The target is an IrrE N-terminal-like domain-containing protein.

Target sequence: MDELITYLINWGFDHGFGVTFTDQLPTSLAGFSSQKDKAVWINTSWRNKPEYGFVVAHEMGHLIGGDEGINRYSSPSLSIKNEYAANVYGVKLIKNYASRQDIEINNRTAFCQTFGIPLVLADLI

Starting nanobody, numbered sequentially along the chain: QLQLVESGGGLVQAGGSMRLSCAASRNIANFLVGWHRQAPGKQRELVAKIFDRRTGYADSVKGRFTISRDNTKNTVYLQMNSLKVEDTAVYYCAAFNPGALKQYWGQGTQVTVSS

In silico complex, binder last:
Amino acid sequence: MDELITYLINWGFDHGFGVTFTDQLPTSLAGFSSQKDKAVWINTSWRNKPEYGFVVAHEMGHLIGGDEGINRYSSPSLSIKNEYAANVYGVKLIKNYASRQDIEINNRTAFCQTFGIPLVLADLI
Amino acid sequence: QLQLVESGGGLVQAGGSMRLSCAASRNIANFLVGWHRQAPGKQRELVAKIFDRRTGYADSVKGRFTISRDNTKNTVYLQMNSLKVEDTAVYYCAAFNPGALKQYWGQGTQVTVSS
């Protein structure tokens, strides 16, 4: 998890996007993205700790996609166009990380569990 | 556990310079460290960040502010040049440990830029 988070922080530097961490948000809010700040904000008080890597990657997907306003991370949703695109990009980032670490994708469910990707997204692997 | 102690704030004339320091109680070389600010009536915003040897800046301060660190002193600095009245804010040091997924904040230091 810490190596994935470190990769995503560096990825942000490479693409002009910031990752900002805070503990000042309600425990129900995982994070959000802001096009104005060119940054994602990640709530370190969020209770679903295993998914933090994916939360960072998902919010980066909003920035790459140019999504306006404040985009709150919640449960992944395949029915909302911007959320689906952010999920697709978030999975892509984590797959790129896995490729750099020579980690093969032999089982989609196991891959999701290893990287904290919600299992409803396994078909995107 | 990490404690962050900020210093260097105060009153300065427009066009002037000021250096903020954020002293950490232990080694923060592998932490993502940032300076944030909050002006009256505005939301807190990231101003500058440093991770390893990489730095980043908000557009409003590029070319005027420089973040740096001295790992032998566990200290991160913000050099602020060509200060403007709109730079008036409380400045906060923040450090994030990716290994522990934990964020730490300093107490904040007031910077006031007079015309």

Every structure and binding effect described here is a model prediction, and none is an experimental finding.

## Positions 51, 54 and 101

Should we worry that Phe51→Ile/Arg54→Ser/Leu101→Trp might wreck binding? Yes, binding is predicted to worsen greatly, so the starting design remains the incumbent, our best so far.

In the binder's CDR2 loop, Phe51 lies against the target helix at Thr6, Ile9, Asn10 and Phe13, while Arg54 hydrogen-bonds to target Asn10 and forms a salt bridge with Asp14. In CDR3, Leu101 touches target Tyr52. The variant has no reliable bound structure; losing the ring or the charge could explain this, as could tryptophan's bulk.

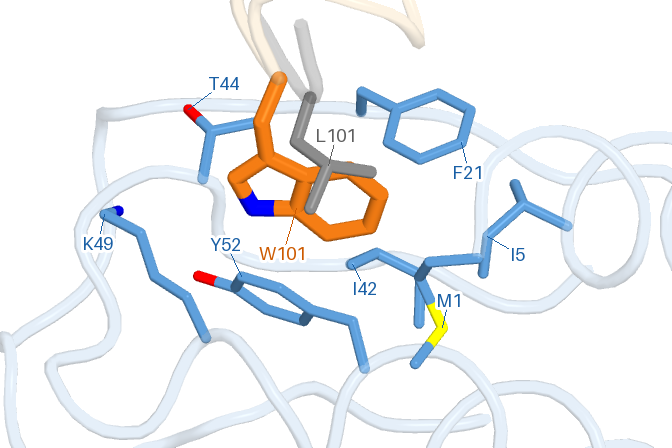
Leu101→Trp near target Phe21 and Tyr52, with the old side chain gray, the new one orange and target residues blue. The close-ups each come from a single predicted structure, whose polar contacts are dashed; some don't hold up in repeat predictions, and the text doesn't count them.

## Position 96

Is the Phe96→Ala variant a stronger binder than the incumbent, or a weaker one? A weaker one, the model predicts.

Phe96 in CDR3 rests against target Phe21 and Thr44. With alanine, the binder cannot be placed confidently, plausibly because a methyl group cannot replace a broad aromatic surface. Phe96 stays.

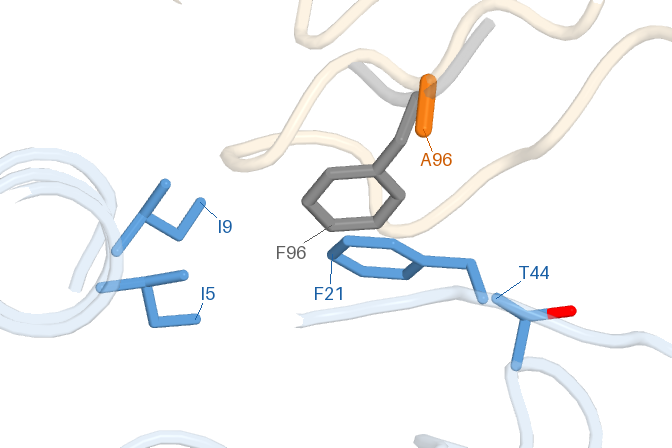
Phe96→Ala beside target Ile5, Ile9, Phe21 and Thr44.

## Position 103

How would binding shift with Gln103→Asn? It would probably strengthen, and this variant becomes the incumbent.

Gln103 in CDR3 leans on target Phe21. Asparagine keeps that contact and adds a hydrogen bond to the same residue's backbone, while binder Phe96 gains contact with target Ile9. The shorter side chain seems to position its amide better against the target strand.

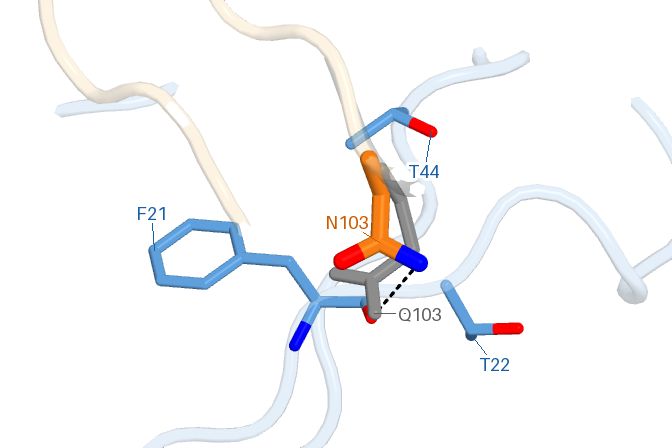
Gln103→Asn beside target Phe21, Thr22 and Thr44.

## Positions 51, 54 and 98

Does Phe51→Leu/Arg54→Lys/Pro98→Ile gain or lose affinity? It is predicted to lose affinity, and is set aside.

Leu51 keeps target Ile9 and Phe13 but gives up Thr6 and Asn10. Lys54 preserves the salt bridge to target Asp14 without arginine's hydrogen bond to the Asn10 backbone. In CDR3, Ile98 extends proline's contact with target Ile5 to Asp2 and Ile9, as binder Phe96 leaves Ile5 and Ile9. The CDR2 losses may outweigh that wider reach.

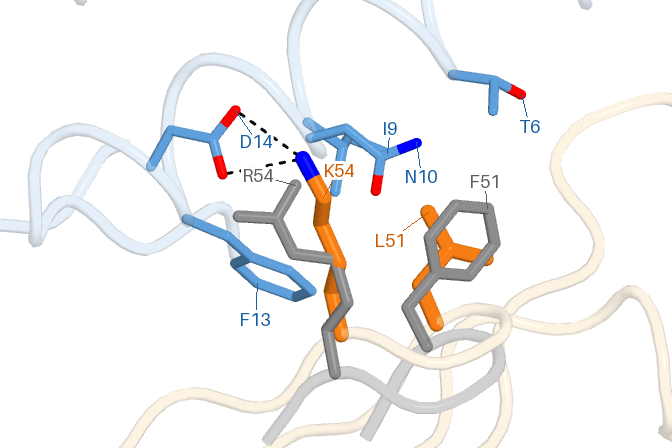
Phe51→Leu/Arg54→Lys beside target Ile9, Asn10, Phe13 and Asp14.

## Positions 51, 56 and 98

Will Phe51→Leu/Gly56→Leu/Pro98→Ile let the binder engage more strongly? Yes, stronger binding is expected, and all three edits enter the incumbent.

Leu51 retains only target Phe13, and Ile98 again takes over from Phe96 at target Ile5 and Ile9. Where Gly56 in CDR2 merely grazes target Phe13, leucine covers it and reaches Gly16. Binder Leu32 also meets that ring, and binder Lys49 gains hydrogen bonds to target Thr20 and the Val19 backbone. The advantage over the previous variant may come from adding Leu56, keeping Arg54, or both.

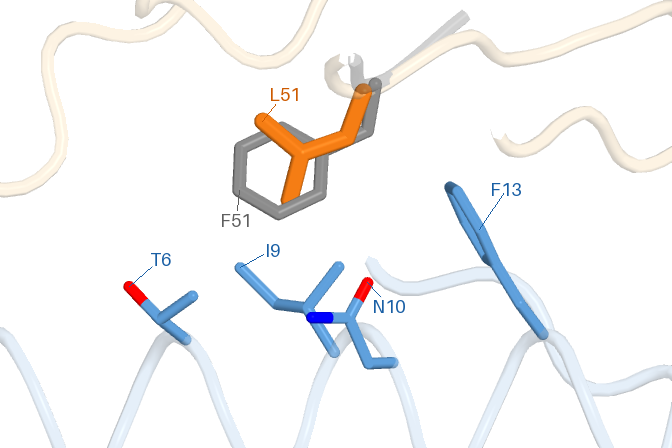
Phe51→Leu beside target Thr6, Ile9, Asn10 and Phe13.

## Positions 32, 54 and 96

Is there reason to fear for binding with Leu32→Val/Arg54→His/Phe96→Leu? Yes, it is predicted to fall far below the incumbent's.

Leu32 in CDR1 spans target Ile9, Phe13 and Phe21, Arg54 pairs with target Asp14, and Phe96 meets target Phe21. No convincing complex emerges after the edits. Valine and leucine offer less surface than what they replace, and histidine is mostly uncharged, so each could contribute.

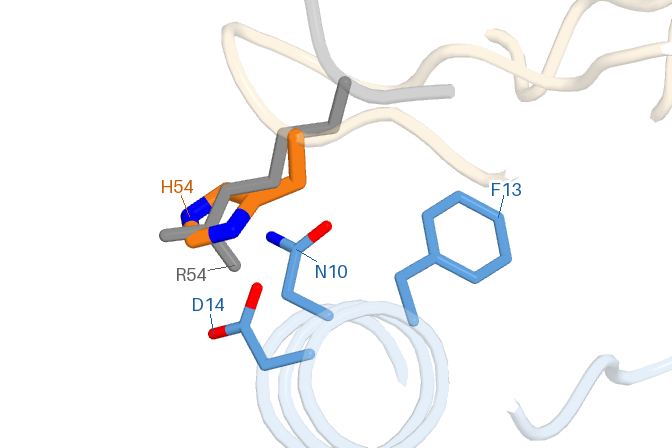
Arg54→His beside target Asn10, Phe13 and Asp14.

## Positions 32, 50 and 51

Stronger or weaker: which describes Leu32→Thr/Ile50→Val/Leu51→Tyr? Much weaker, by prediction, so the incumbent stands.

All three original residues border target Phe13, although Ile50 in CDR2 only brushes it. The variant's placement is too uncertain to read contacts from. Threonine and tyrosine bring hydroxyl groups to a largely nonpolar patch, which may be costly without hydrogen-bond partners.

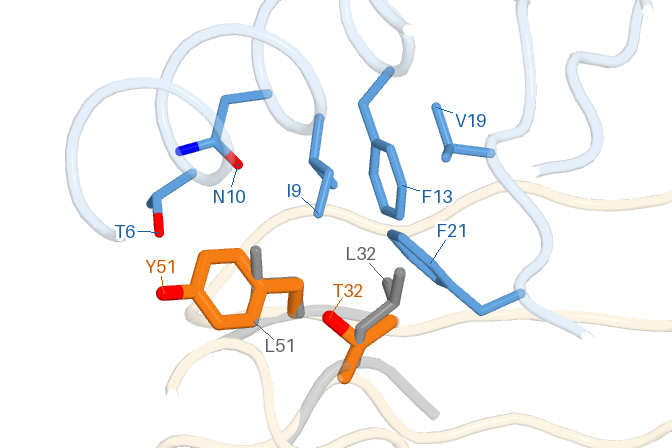
Leu32→Thr/Leu51→Tyr near target Ile9, Phe13, Val19 and Phe21.

## Positions 50, 54 and 99

What happens to binding under Ile50→Leu/Arg54→Ile/Gly99→Glu? It is expected to weaken sharply, and the edits are dropped.

The model finds no dependable arrangement, so we can only infer why. Ile54 cannot reproduce arginine's salt bridge to target Asp14, and Glu99 puts a negative charge where the CDR3 glycine skims target Asp2. Ile50 has little contact to lose, though leucine could alter the loop's shape.

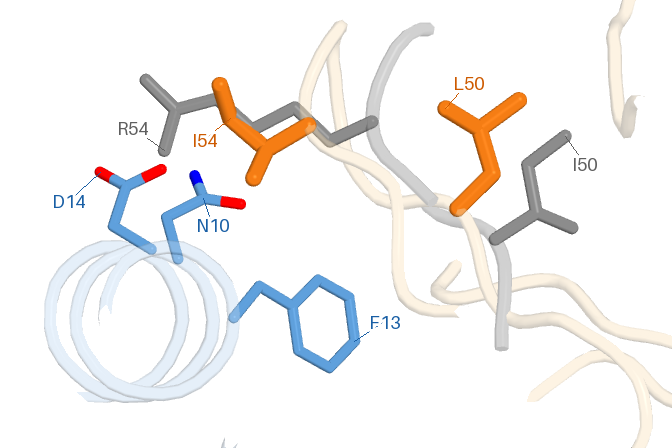
Ile50→Leu/Arg54→Ile near target Asn10, Phe13 and Asp14.

## Positions 56, 96 and 98

Does affinity rise or fall with Leu56→Ile/Phe96→Val/Ile98→Met? Computed affinity falls steeply, leaving the incumbent in place.

Ile56 holds target Phe13 but loses Gly16, Val96 still meets target Phe21, and Met98 holds target Ile9 but loses Asp2 and Ile5. Binder Leu101 picks up target Ile5 and Phe21, apparently without compensating. Since every replacement is hydrophobic, size and shape seem to matter too.

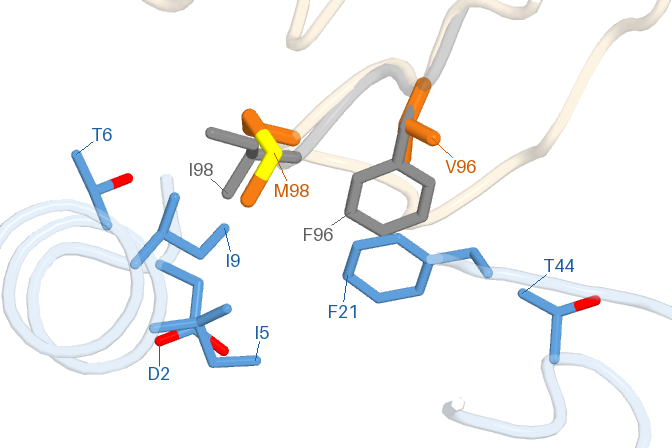
Phe96→Val/Ile98→Met near target Asp2, Ile5, Ile9 and Phe21.

## Positions 49, 98 and 103

Will Lys49→Tyr/Ile98→His/Asn103→Ile tighten the binder's hold? No, the predicted hold is far looser, and the incumbent stays.

Lys49 in CDR2 and Asn103 hydrogen-bond to the target strand from Val19 to Phe21, while Ile98 lies along the target helix. The variant yields no trustworthy complex. Isoleucine's side chain cannot hydrogen-bond, tyrosine differs from lysine in shape and charge, and histidine adds polarity, so blame cannot be assigned to one edit.

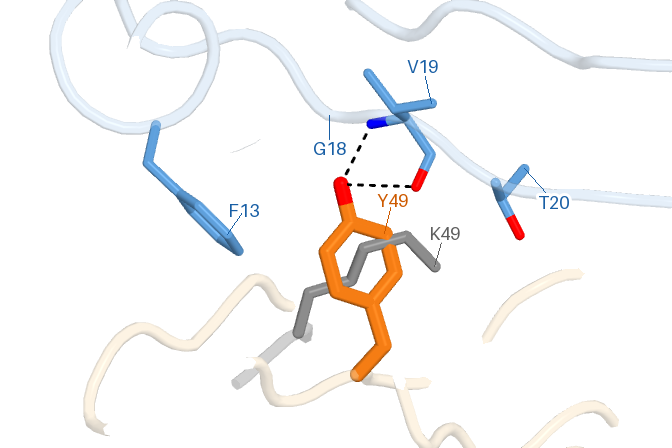
Lys49→Tyr beside target Phe13, Gly18, Val19 and Thr20.

## Position 32

Should Leu32→Met make us uneasy about binding? Yes, the model expects it to worsen, so leucine is retained.

Methionine keeps target Phe13 and Phe21 but loses Ile9. Elsewhere, binder Lys49 and Asn103 lose packing against the target strand, and Arg54 loses its bond to the target Asn10 backbone. Branched leucine may fit between helix and strand better than the longer, flexible methionine.

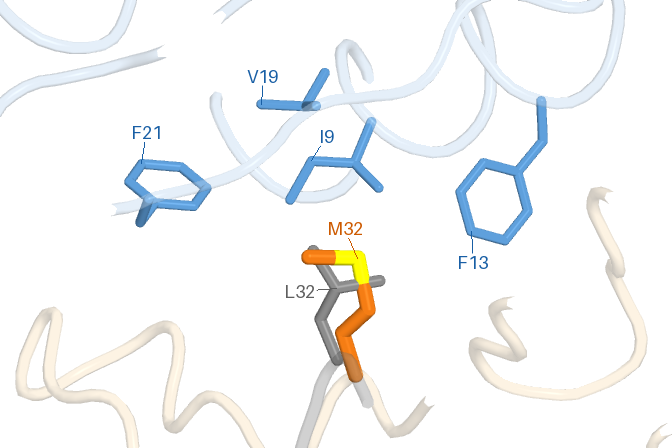
Leu32→Met among target Ile9, Phe13, Val19 and Phe21.

## Position 99

How would binding move if the binder took on Gly99→Arg? It would probably stay about the same, and the edit is not kept.

Glycine scarcely reaches target Asp2, whereas arginine lies against it and forms a salt bridge. Meanwhile, binder Arg54 loses its bond to the target Asn10 backbone. These changes may cancel, or the new charge pair may be worth little in competition with water.

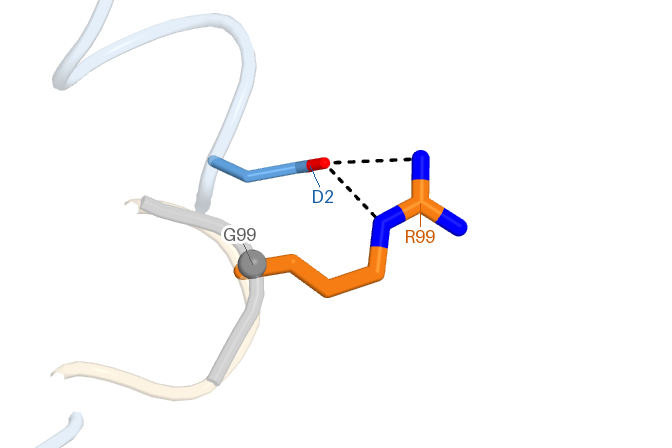
Gly99→Arg beside target Asp2.

## Position 103 again

Does the Asn103→Glu variant gain or lose affinity against the incumbent? It loses affinity in the model, so asparagine stays.

Glutamate still touches target Phe21 but no longer hydrogen-bonds to its backbone, and binder Arg54 loses its bond to the target Asn10 backbone. Glutamine, of similar length, also lacks the Phe21 bond, suggesting that this site prefers a short amide.

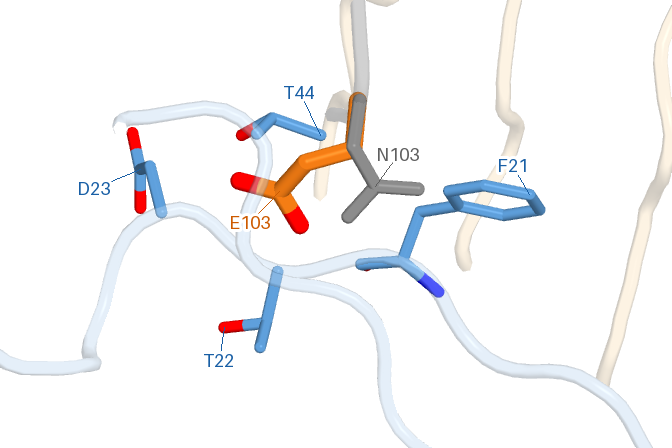
Asn103→Glu beside target Phe21, Thr22, Asp23 and Thr44.

## Positions 32, 49 and 103

Can Leu32→Asp/Lys49→Glu/Asn103→Ser make the binder engage more strongly? No, engagement is predicted to be much weaker, and the variant is discarded.

The binder now sits differently. Asp32 leaves the hydrophobic patch for a salt bridge with target Arg72, Glu49 trades target Val19 and Thr20 for a hydrogen bond to Ser28, and Ser103 has no steady partner. The original site probably accommodates these acids poorly, since burying a charge is expensive.

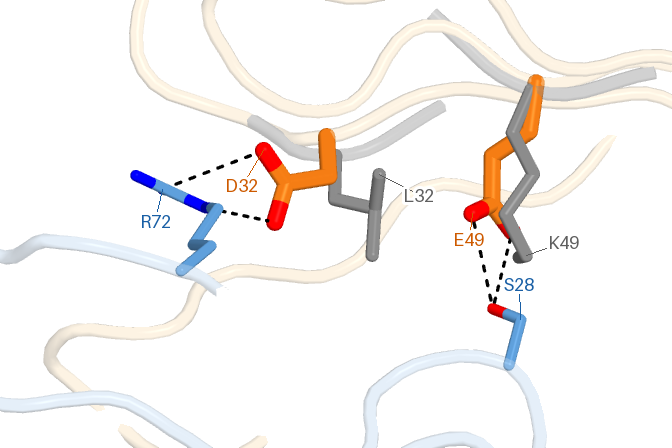
Leu32→Asp/Lys49→Glu near target Ser28 and Arg72, with the old binder laid onto the new pose.

## Positions 53, 54 and 99

Need we worry that Arg53→Glu/Arg54→Lys/Gly99→Lys will spoil binding? No, it is predicted to improve, and this variant becomes the incumbent.

Position 53 in CDR2 has no lasting target contact before or after. Lys54 keeps target Phe13 and Asp14 but loses Asn10, Lys99 settles against target Asp2, and binder Leu32 loses target Phe21. These contacts do not readily explain the gain, although a positive charge near Asp2 is chemically reasonable.

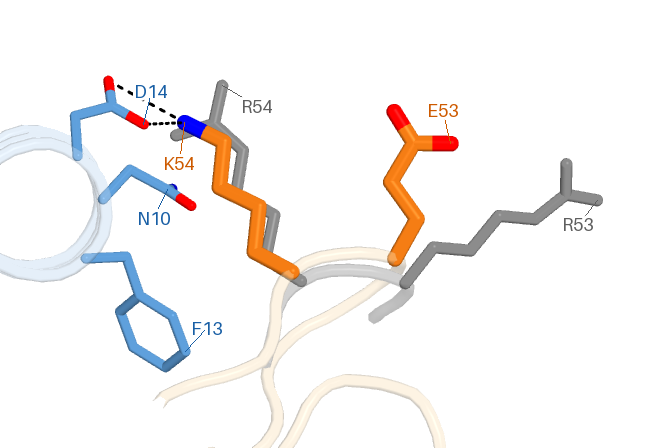
Arg53→Glu/Arg54→Lys with target Asn10, Phe13 and Asp14.

## Position 54

Does Lys54→Ile give a stronger binder or a weaker one? A far weaker one is predicted, and the incumbent holds.

Lysine lays its chain against target Phe13 and its charge against Asp14. With isoleucine, no binding mode is clear. This edit comes alone, so it supports the inference that position 54 needs reach and a positive charge.

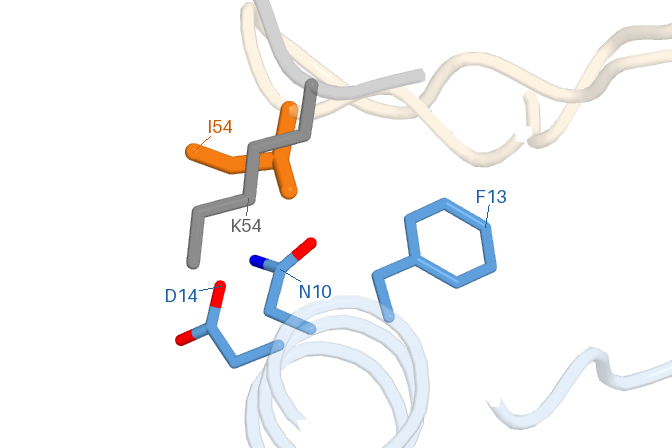
Lys54→Ile beside target Asn10, Phe13 and Asp14.

## Position 49

Which way would binding shift with Lys49→Val? It is expected to weaken, so lysine remains.

Valine touches target Phe13 but gives up lysine's hydrogen bonds to target Thr20 and the Val19 backbone. Nearby, binder Leu32 swaps target Phe13 for Phe21, Phe96 gains target Thr44, and Trp105 loses target Thr20. Rearranged packing seems a poor substitute for polar bonds to the strand.

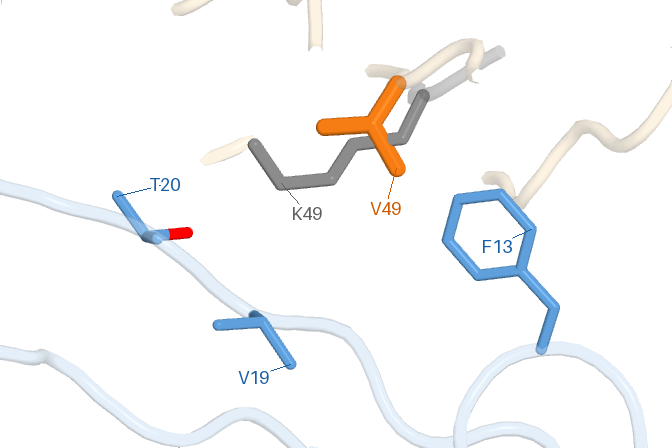
Lys49→Val beside target Phe13, Val19 and Thr20.

## Position 54 again

Is affinity gained or lost with Lys54→Arg? The model predicts a gain, and arginine returns to the incumbent.

Both residues touch target Phe13 and pair with Asp14, but arginine adds hydrogen bonds to the side chain and backbone of target Asn10. Its broad guanidinium group can serve several partners at once, which probably explains its advantage at equal charge.

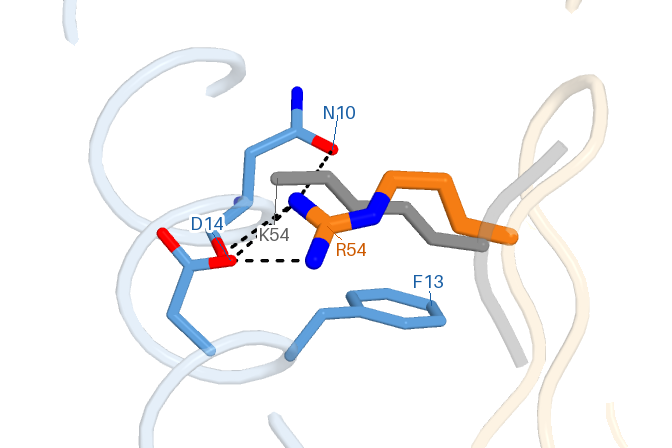
Lys54→Arg beside target Asn10, Phe13 and Asp14.

## Position 55

Will Thr55→Trp strengthen the binder's grip? No, predicted binding is far weaker, and threonine stays.

Either residue at this CDR2 position only grazes target Phe13. Binder Lys49 and Leu51 gain contact with target Phe13 and Ile9 respectively, while framework Trp105 loses its packing and hydrogen bond with target Thr22. The local contacts do not explain so large a drop; the bulky ring may act indirectly.

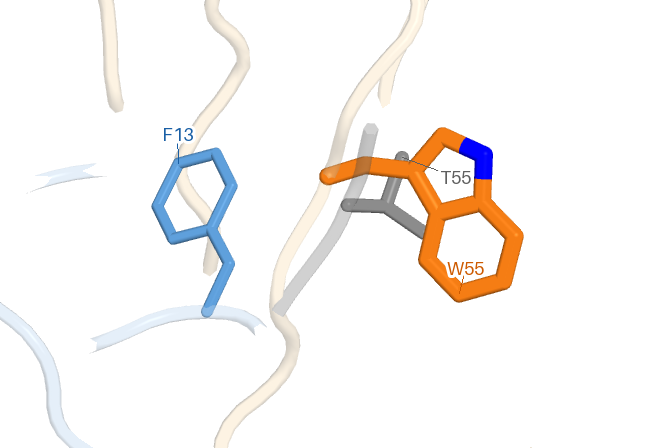
Thr55→Trp near target Phe13.

## What the target wants

The best design carries Phe51→Leu/Arg53→Glu/Gly56→Leu/Pro98→Ile/Gly99→Lys/Gln103→Asn. It is predicted to bind far better than the start, with a confidently modelled interface.

Final sequence: QLQLVESGGGLVQAGGSMRLSCAASRNIANFLVGWHRQAPGKQRELVAKILDERTLYADSVKGRFTISRDNTKNTVYLQMNSLKVEDTAVYYCAAFNIKALKNYWGQGTQVTVSS

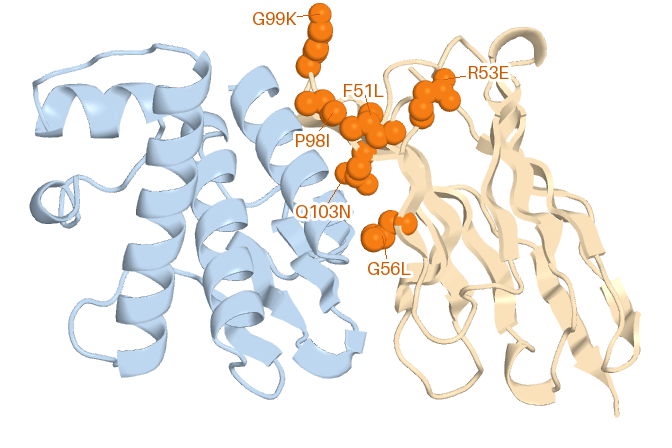
The whole final complex, with the target pale blue, the binder pale orange and side chains that differ from the start as orange spheres.

Along the target helix, the predictions favor well-fitted hydrophobic side chains: binder Leu32, Leu51 and Leu56 around target Phe13, and Ile98 against target Ile5 and Ile9. Of these, only Leu32 is tested alone. Binder position 54 needs a long, positive side chain for target Asp14, preferably arginine, which also bonds to Asn10.

Along the target strand, they favor binder Phe96 against target Phe21, Lys49 bonding to target Val19 and Thr20, and the short amide of Asn103, which in the final model bonds to target Thr44 and the Asp23 backbone. The unedited framework adds His36 and Trp105 against target Thr20 and Trp41, and Asp59 paired with target Lys38.

The predictions argue against removing the charge at binder position 54, shrinking Phe96, replacing the hydrogen-bonding side chains at 49 and 103, or placing methionine at 32 or tryptophan at 55. Polar residues in the hydrophobic patch also look unfavorable, though that evidence comes only from combined edits.